# Nanobody design against a Bacteroidales nucleotidyltransferase

Target, a nucleotidyltransferase from Bacteroidales: MKLIELNLQRILDLCRKHKVKTLSVFGSILTDRFNDQSDVDLLVDFEPIDHDTFDYVGNYFDLKDSLEQLFNRKVDLIEYGKNLNPIFKALVDKKKQLIYG

Starting nanobody (VHH), numbered sequentially along the chain: EVQLLESGGGLVQAGDSLRLSCAASGRTSDILLVGWFRQAPGKEREFVAAINWSKGSTYYADSVKGRFTISRDNAKNTVYLQMNSLKPEDTAIYYCAAIGLENHVLTTTPEGWGYWGQGTQVTVSS

A model of the two together, with the target as the first chain:
């Protein structure tokens, strides 16, 4: 996970800015298949916050855009929680790696 | 209980503009996001743009920033995608999609979107 290690401080700063509770990687970045053309697959769980004063959708897209700028590649950012497909959740829970939180 | 109907696709030349429409019906008060995906031949569906249904904030994939504009007409429950400076690479079936307020997963991957239109073909010739 050289890409994560090289950018770790900036990733942590973005997570604090965007009210992230946890951020994990999954997919090809955890395998030998990861290369300069690979997307970065991320699972995000946000802190519980007052929806009346917080733009939840805007915050999600701003985080996604900032991570894409940081990594100079496409980021698949998927909200992690109870609504996630149960089969997919079981698979990523076995193989995901926490990077913040 | 949300239905989406796309229109406005067609054949145009590179450099042309085209406007797609997505009319929403049913329980439209249940919509959080409306957006557009596209699928070129032999490729997976990819995110193009989205608009927050109630607040009107807009979001774009990098490949279309500056060329495409998503907007809405609240009186008509319709979302538009204005596509300017079209390129042959924009050739695809364009799908309108929506994320509902309840039981949502925020994502730009197609699997997280619960409502889909039938798609409209856009072909850009050189």
């Amino acid at each position: 996970m050289k890409l994560i290690e090289l950018n770790l401080q900036r990733i942590l700063d973005l997570c604090r800015k965007h009210k992230v509770k946890t951020l994990s990687v999954f997919g090809s970045i955890l395998t030998d298949r990861f290369n300069d053309q690979s997307d970065v697959d991320l699972l995000v769980d946000f802190e519980p916050i007052d929806h009346d004063t917080f733009d939840y959708v805007g915050n999600y897209f701003d985080l996604k855009d900032s991570l894409e700028q940081l990594f100079n590649r496409k980021v698949d950012l998927i909200e992690y929680g109870k609504n996630l497909n149960p089969i997919f959740k079981a698979l990523v829970d076995k193989k995901k790696q926490l990077i913040y939180g | 209980e949300v239905q989406l109907l796309e229109s406005g696709g067609g054949l145009v030349q590179a450099g042309d503009s085209l406007r797609l429409s997505c009319a929403a019906s049913g329980r439209t008060s249940d919509i959080l996001l409306v957006g557009w995906f596209r699928q070129a031949p032999g490729k997976e569906r990819e995110f193009v743009a989205a608009i927050n249904w109630s607040k009107g904030s807009t979001y774009y994939a990098d490949s279309v920033k500056g060329r495409f504009t998503i907007s809405r007409d609240n009186a008509k429950n319709t979302v538009y995608l204005q596509m300017n400076s079209l390129k042959p690479e924009d050739t695809a079936i364009y799908y309108c999609a929506a994320i509902g307020l309840e039981n949502h997963v925020l994502t730009t991957t197609p699997e997280g979107w619960g409502y889909w239109g039938q798609g409209t073909q856009v072909t850009v010739s050189s």

All structures here are computed, and each binding outcome is a prediction from the modeled interface, not a measurement.

## Round 1: L106T/T109D

Carrying L106T/T109D, the binder is predicted to bind far more weakly than the starting design, which remains the working design. In CDR3, L106 lies against target Y56, V57, Y60 and E79 and pairs its backbone with E79, while T109 rests on target D76 and I78. The variant cannot be placed reliably. A shorter side chain at 106 or an acid beside D76 could each be responsible.

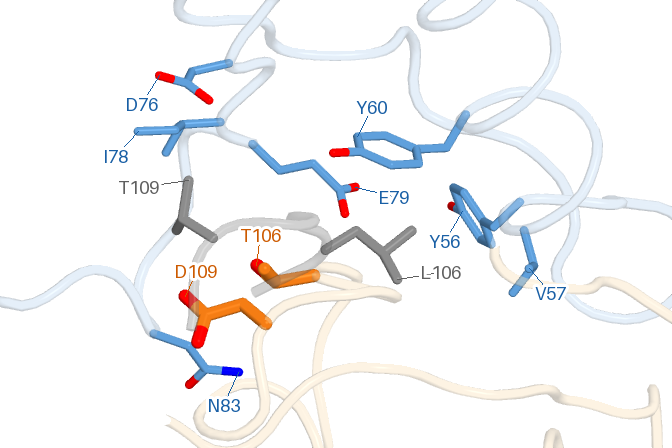
L106T/T109D near target Y56, V57, Y60, D76, I78 and E79, with old side chains in gray, new ones in orange and target residues in blue. These views use one predicted model apiece and draw its polar contacts as dashes; the discussion ignores those that don't recur across predictions.

## Round 2: L32P

What L32P produces is much weaker predicted binding, and it is dropped. L32 in CDR1 covers V57 on the target helix. Proline only grazes that valine, and binder Y59 loses contact with target G58. Proline probably both removes hydrophobic cover and constrains the loop backbone.

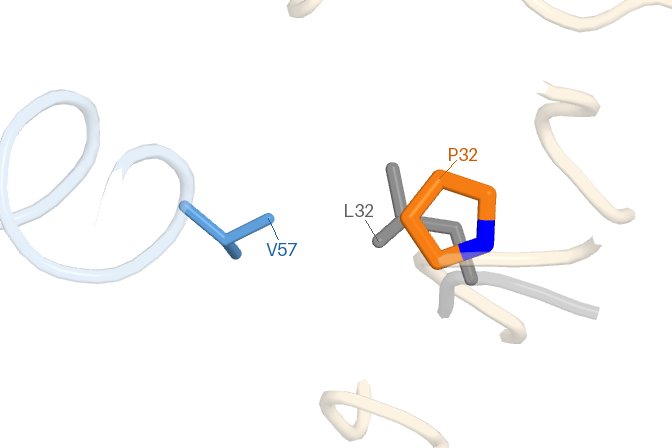
L32P beside target V57.

## Round 3: T107L

Applied to the working design, T107L strongly disfavors binding in the model and is not kept. T107 in CDR3 sits against I78 on the target strand. Leucine might seem a natural partner for isoleucine, yet no dependable binding arrangement emerges. The site may lack room for it, or may need the threonine hydroxyl.

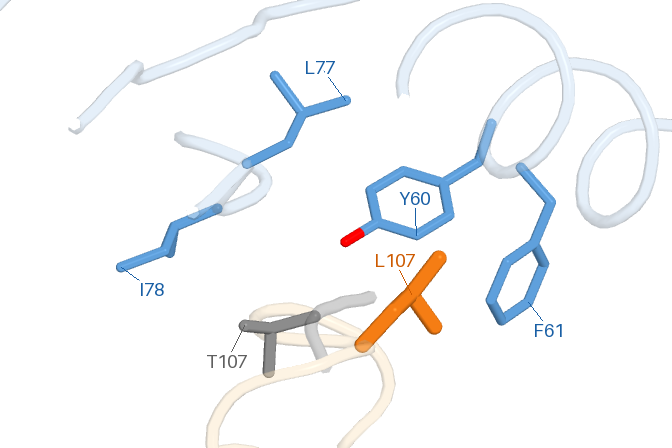
T107L laid onto the earlier design's pose, near target Y60, F61, L77 and I78.

## Round 4: Y59S/T107V

With Y59S/T107V, the predicted interaction is far weaker than the working design's, so both edits are discarded. Y59 in CDR2 lays its ring across target V57, G58 and F61, a surface serine is too small to cover. Valine keeps the shape of T107 but lacks its hydroxyl. The variant's position on the target is uncertain, and the two effects cannot be separated.

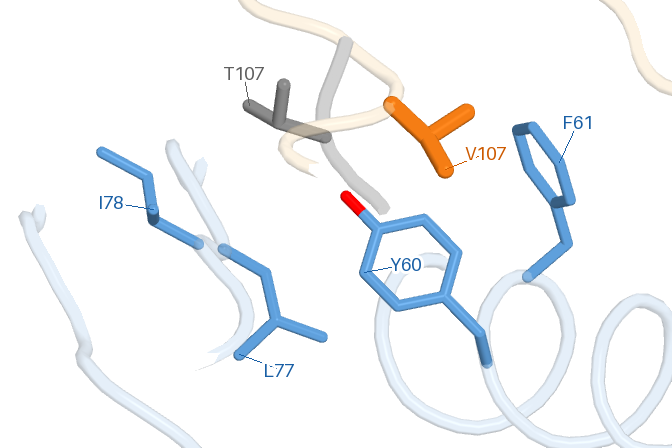
T107V laid onto the earlier design's pose, near target Y60, F61, L77 and I78.

## Round 5: E102R/E111F

What E102R/E111F produces is tighter predicted binding, and the pair enters the working design. Neither CDR3 glutamate has a lasting contact with the target, nor does the new R102. F111, however, settles against target I78, L84 and F88, a hydrophobic patch well suited to an aromatic ring. That is the visible gain, though making the binder less negative near an acid-rich surface may also help.

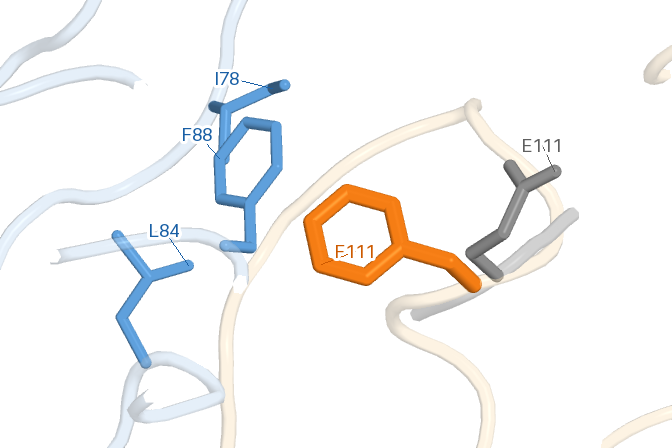
E111F with target I78, L84 and F88.

## Round 6: Y59F/G114A

Applied to the working design, Y59F/G114A is predicted to favor binding, and both edits are carried forward. F59 covers target V57, G58 and F61 as tyrosine did, and CDR3 position 114 stays clear of the target. Elsewhere, binder L33 gains contact with target V57, while binder N52 hydrogen-bonds to target D55 and binder K55 leans against it. Shedding the hydroxyl may let CDR2 seat better, or alanine may steady CDR3; neither edit is tested alone.

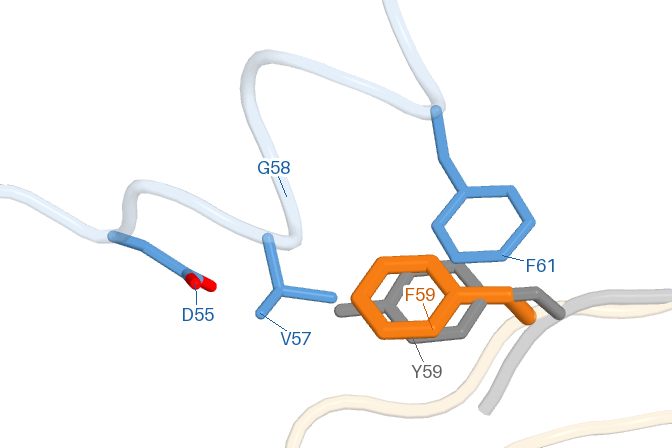
Y59F with target D55, V57, G58 and F61.

## Round 7: L106N/F111E

Carrying L106N/F111E, the binder is expected to bind far more weakly than the working design, which stands. Asparagine puts a polar amide where leucine meets target Y56, V57 and Y60. Glutamate takes away the ring that covers target I78, L84 and F88. The model finds no trustworthy placement, plausibly because CDR3 gives up hydrophobic contact at both sites.

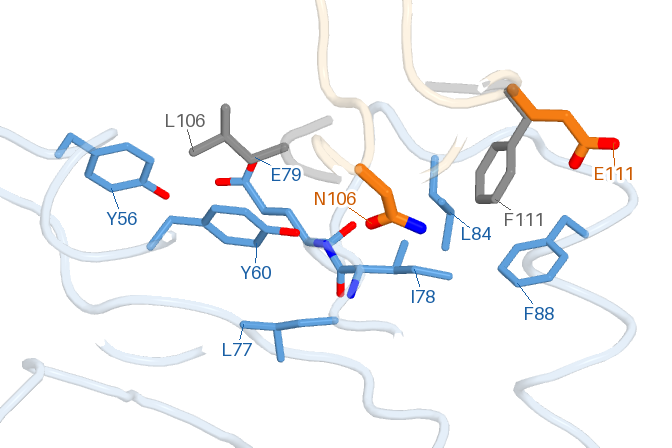
L106N/F111E laid onto the earlier design's pose, near target Y56, Y60, I78, E79, L84 and F88.

## Round 8: N52G

What N52G produces is essentially unaltered predicted binding, and the working design keeps N52. Glycine gives up this CDR2 residue's hydrogen bond to target D55 and only brushes target V57. Binder A50 gains contact with target F61, while binder L106, T108 and F111 lose links to target V57, Y60 and F88, respectively. The asparagine's hydrogen bond appears dispensable.

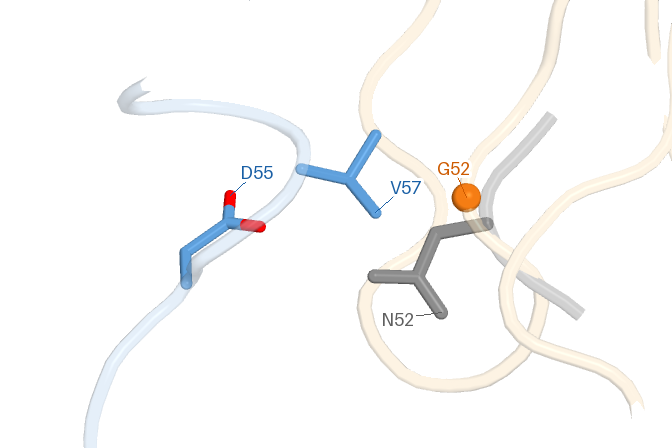
N52G near target D55 and V57.

## Round 9: S57Q

Applied to the working design, S57Q disfavors predicted binding and is left out. Serine and glutamine at this CDR2 position both hydrogen-bond to target D55. With glutamine, however, binder N52 and K55 lose hold of that aspartate, and binder N103 leaves target N83. New contacts from binder T107 and T109 to the target strand do not compensate. The longer side chain may push its neighbors away from D55.

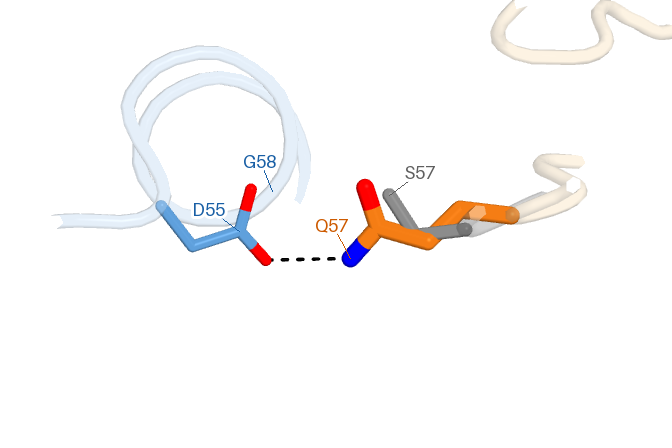
S57Q near target D55 and G58.

## Round 10: F59Y/T108S

With F59Y/T108S, the modeled interaction is far weaker than the working design's, and neither edit is retained. Y59 touches the same helix residues as F59, but binder N52, K55 and S57 all disengage from target D55. In CDR3, S108 keeps threonine's backbone hydrogen bond to target Y60 and its contact with target K64, yet no longer reaches target F61. Both the restored hydroxyl and the missing methyl are plausible causes.

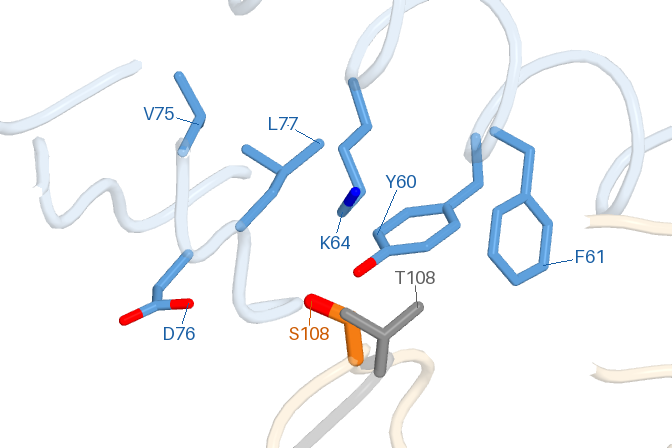
T108S with target Y60, F61, K64 and D76.

## Round 11: T107R

What T107R produces is much weaker predicted binding, so threonine stays. Arginine keeps the contact with target I78 and adds a salt bridge to target D76. Around it, though, binder N103 leaves target N83, T108 loses its hydrogen bond to target Y60, and F111 parts from target F88. As with leucine, a larger side chain here seems to disturb the fit of CDR3, outweighing the new charge pair.

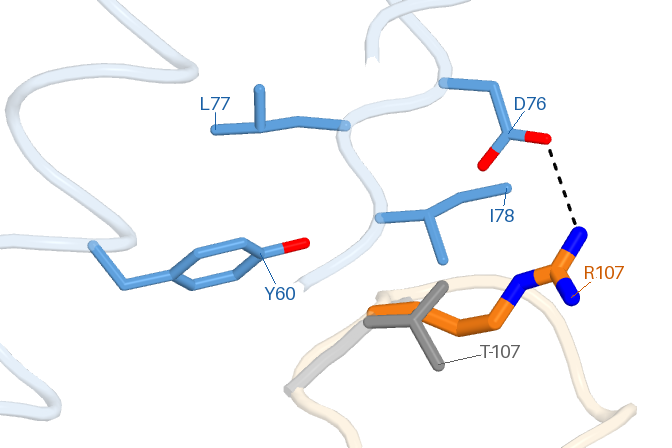
T107R with target Y60, D76, L77 and I78.

## Round 12: L32S/F59H

Applied to the working design, L32S/F59H is predicted to strongly disfavor binding and is set aside. Binder L32 and F59 both cover target V57. S32 makes no lasting contact, and H59 retains target F61 but loses V57 and G58. Together, these smaller, more polar residues uncover the hydrophobic helix face, which likely explains the drop.

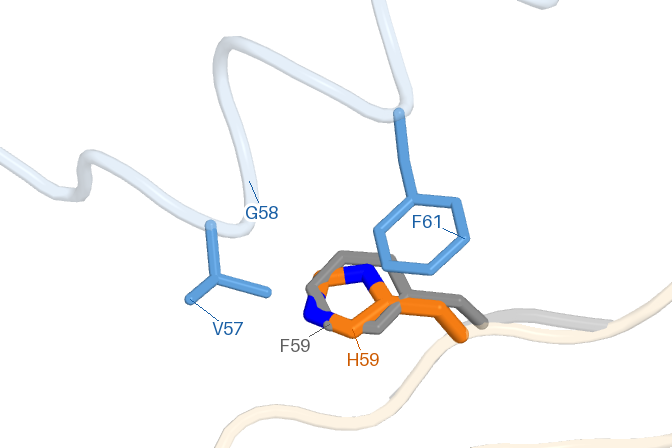
F59H with target V57, G58 and F61.

## Round 13: A50L/S57I

Carrying A50L/S57I, the binder has a far weaker predicted interaction than the working design, which is unchanged. In CDR2, A50 lies just within reach of target F61, and S57 hydrogen-bonds to target D55. Isoleucine cannot make that side-chain bond, and leucine may crowd F61. No reliable complex is obtained, so both explanations remain tentative.

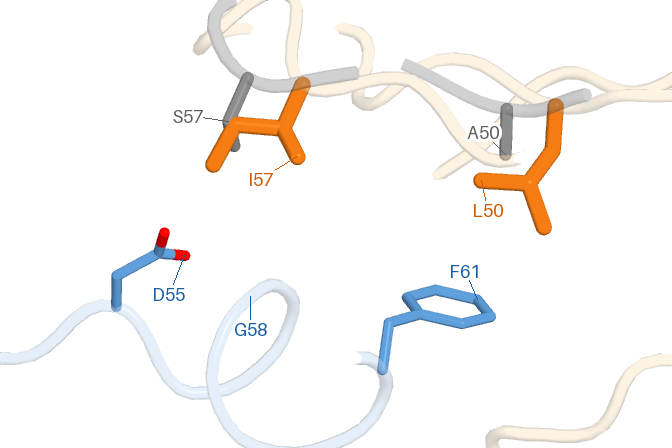
A50L/S57I near target D55, G58 and F61.

## Round 14: N52F

What N52F produces is a large loss of predicted binding, and it is not adopted. The ring trades the hydrogen bond to target D55 for contact with target V57. Binder K55 and S57 also lose D55, and binder H104 switches its hydrogen bond from target E79 to Y56. A salt bridge between binder K65 and target D65 does not offset this. Since glycine is tolerated, the trouble is probably hydrophobic bulk displacing CDR2.

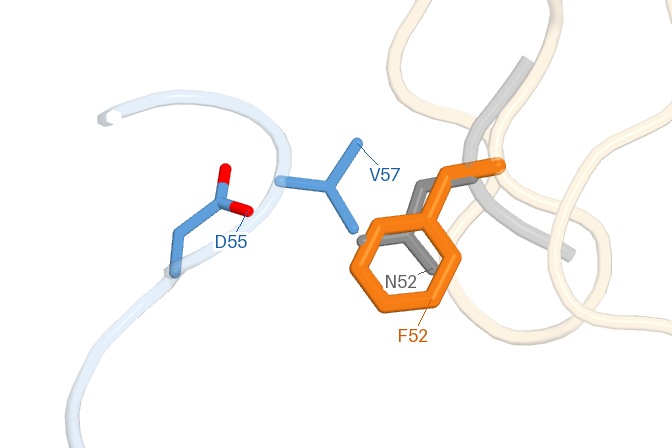
N52F near target D55 and V57.

## Round 15: L106N

Applied alone to the working design, L106N strongly disfavors predicted binding, and leucine remains. As in round 7, the model cannot settle on a placement, so this edit is enough to cause that result with F111 still present. Asparagine could in principle keep the backbone pairing with target E79. That points to leucine's hydrophobic fit against target Y56, V57 and Y60 as what holds the loop in place.

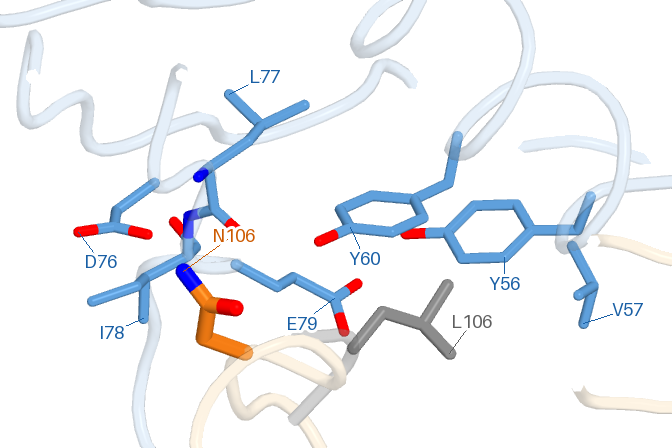
L106N laid onto the earlier design's pose, near target Y56, V57, Y60 and E79.

## Round 16: F111Y

With F111Y, the binder is expected to bind more weakly than the working design, which keeps phenylalanine. Tyrosine still meets target I78, L84 and F88, but over in CDR2, binder N52 and S57 lose their hydrogen bonds to target D55. A hydroxyl may suit this nonpolar patch poorly, though the contacts do not explain the distant losses.

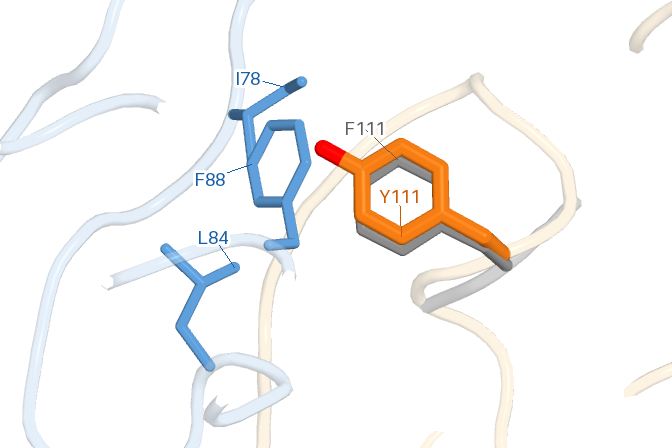
F111Y with target I78, L84 and F88.

## Round 17: T109Q

What T109Q produces is tighter predicted binding, and it joins the working design. T109 now only skims D76 on the target strand, whereas glutamine is long enough to hydrogen-bond to it. The gain comes even though binder T108 loses its hydrogen bond to target Y60 and binder F111 leaves target F88. A neutral donor that reaches the aspartate likely accounts for it.

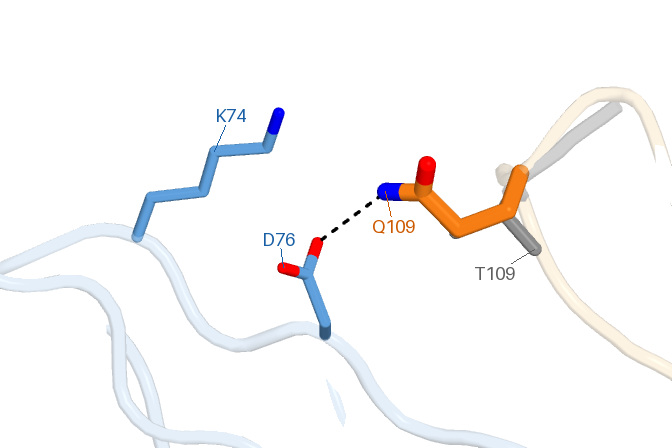
T109Q with target K74 and D76.

## Round 18: N52V/N103G

Applied to the working design, N52V/N103G sharply weakens predicted binding and is discarded. V52 touches target V57 instead of bonding to target D55, and binder K55 and S57 lose D55 too. In CDR3, G103 keeps little of asparagine's contact with target N83, and binder H104 loses its hydrogen bond to target E79. Binder T108 regains its bond to target Y60, but either disturbed loop could outweigh that.

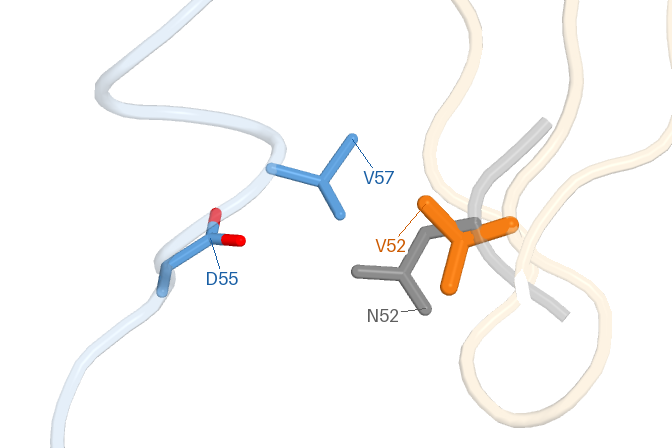
N52V, from the paired edit, near target D55 and V57.

## Round 19: N52V

Carrying N52V alone, the binder is again predicted to bind far more weakly, so the working design stands. Valine once more turns to target V57, binder K55 and S57 release target D55, and binder H104 loses contact with target Y56. N103G is therefore not needed for a large drop. Like phenylalanine, valine seems to gain a hydrophobic contact at the cost of the polar cluster around D55.

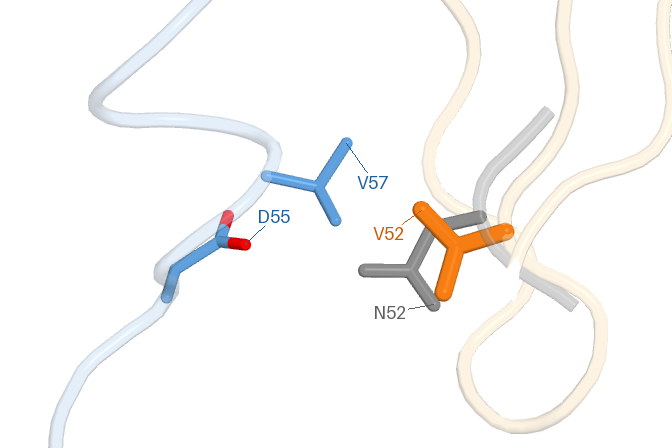
N52V near target D55 and V57.

## Final design

The best design comes from round 17 and carries Y59F/E102R/T109Q/E111F/G114A. It is predicted to bind far better than the start, with a confidently modeled interface.

Final sequence: EVQLLESGGGLVQAGDSLRLSCAASGRTSDILLVGWFRQAPGKEREFVAAINWSKGSTFYADSVKGRFTISRDNAKNTVYLQMNSLKPEDTAIYYCAAIGLRNHVLTTQPFGWAYWGQGTQVTVSS

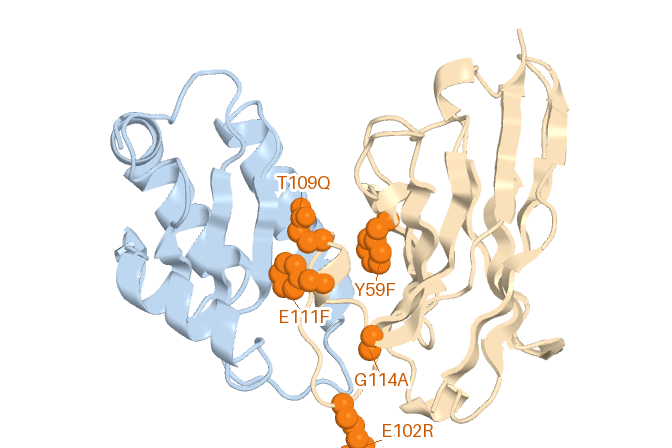
The whole final complex, with the target in pale blue, the binder in pale orange and side chains that differ from the start as orange spheres.

## What this target wants from a binder

The predictions favor hydrophobic cover on the target helix around Y56, V57, Y60 and F61. Binder L106 appears central, filling that surface while its backbone pairs with target E79. L32, L33, framework F47, F59 and T108 complete the cover. Phenylalanine is preferred to tyrosine at binder position 111, beside target I78, and probably at 59, although that preference rests on paired edits.

At the acidic edges, the predictions favor neutral hydrogen-bonding side chains of the right length: a short serine at binder position 57 for target D55, and a longer glutamine at 109 for target D76. Binder position 52 accepts asparagine or glycine, and 107 does best as threonine.

They disfavor polar replacements for L106, proline at 32, larger side chains at 57 or 107, and hydrophobic bulk at 52. An added salt bridge or nonpolar contact is not expected to help when it unseats the neighboring residues.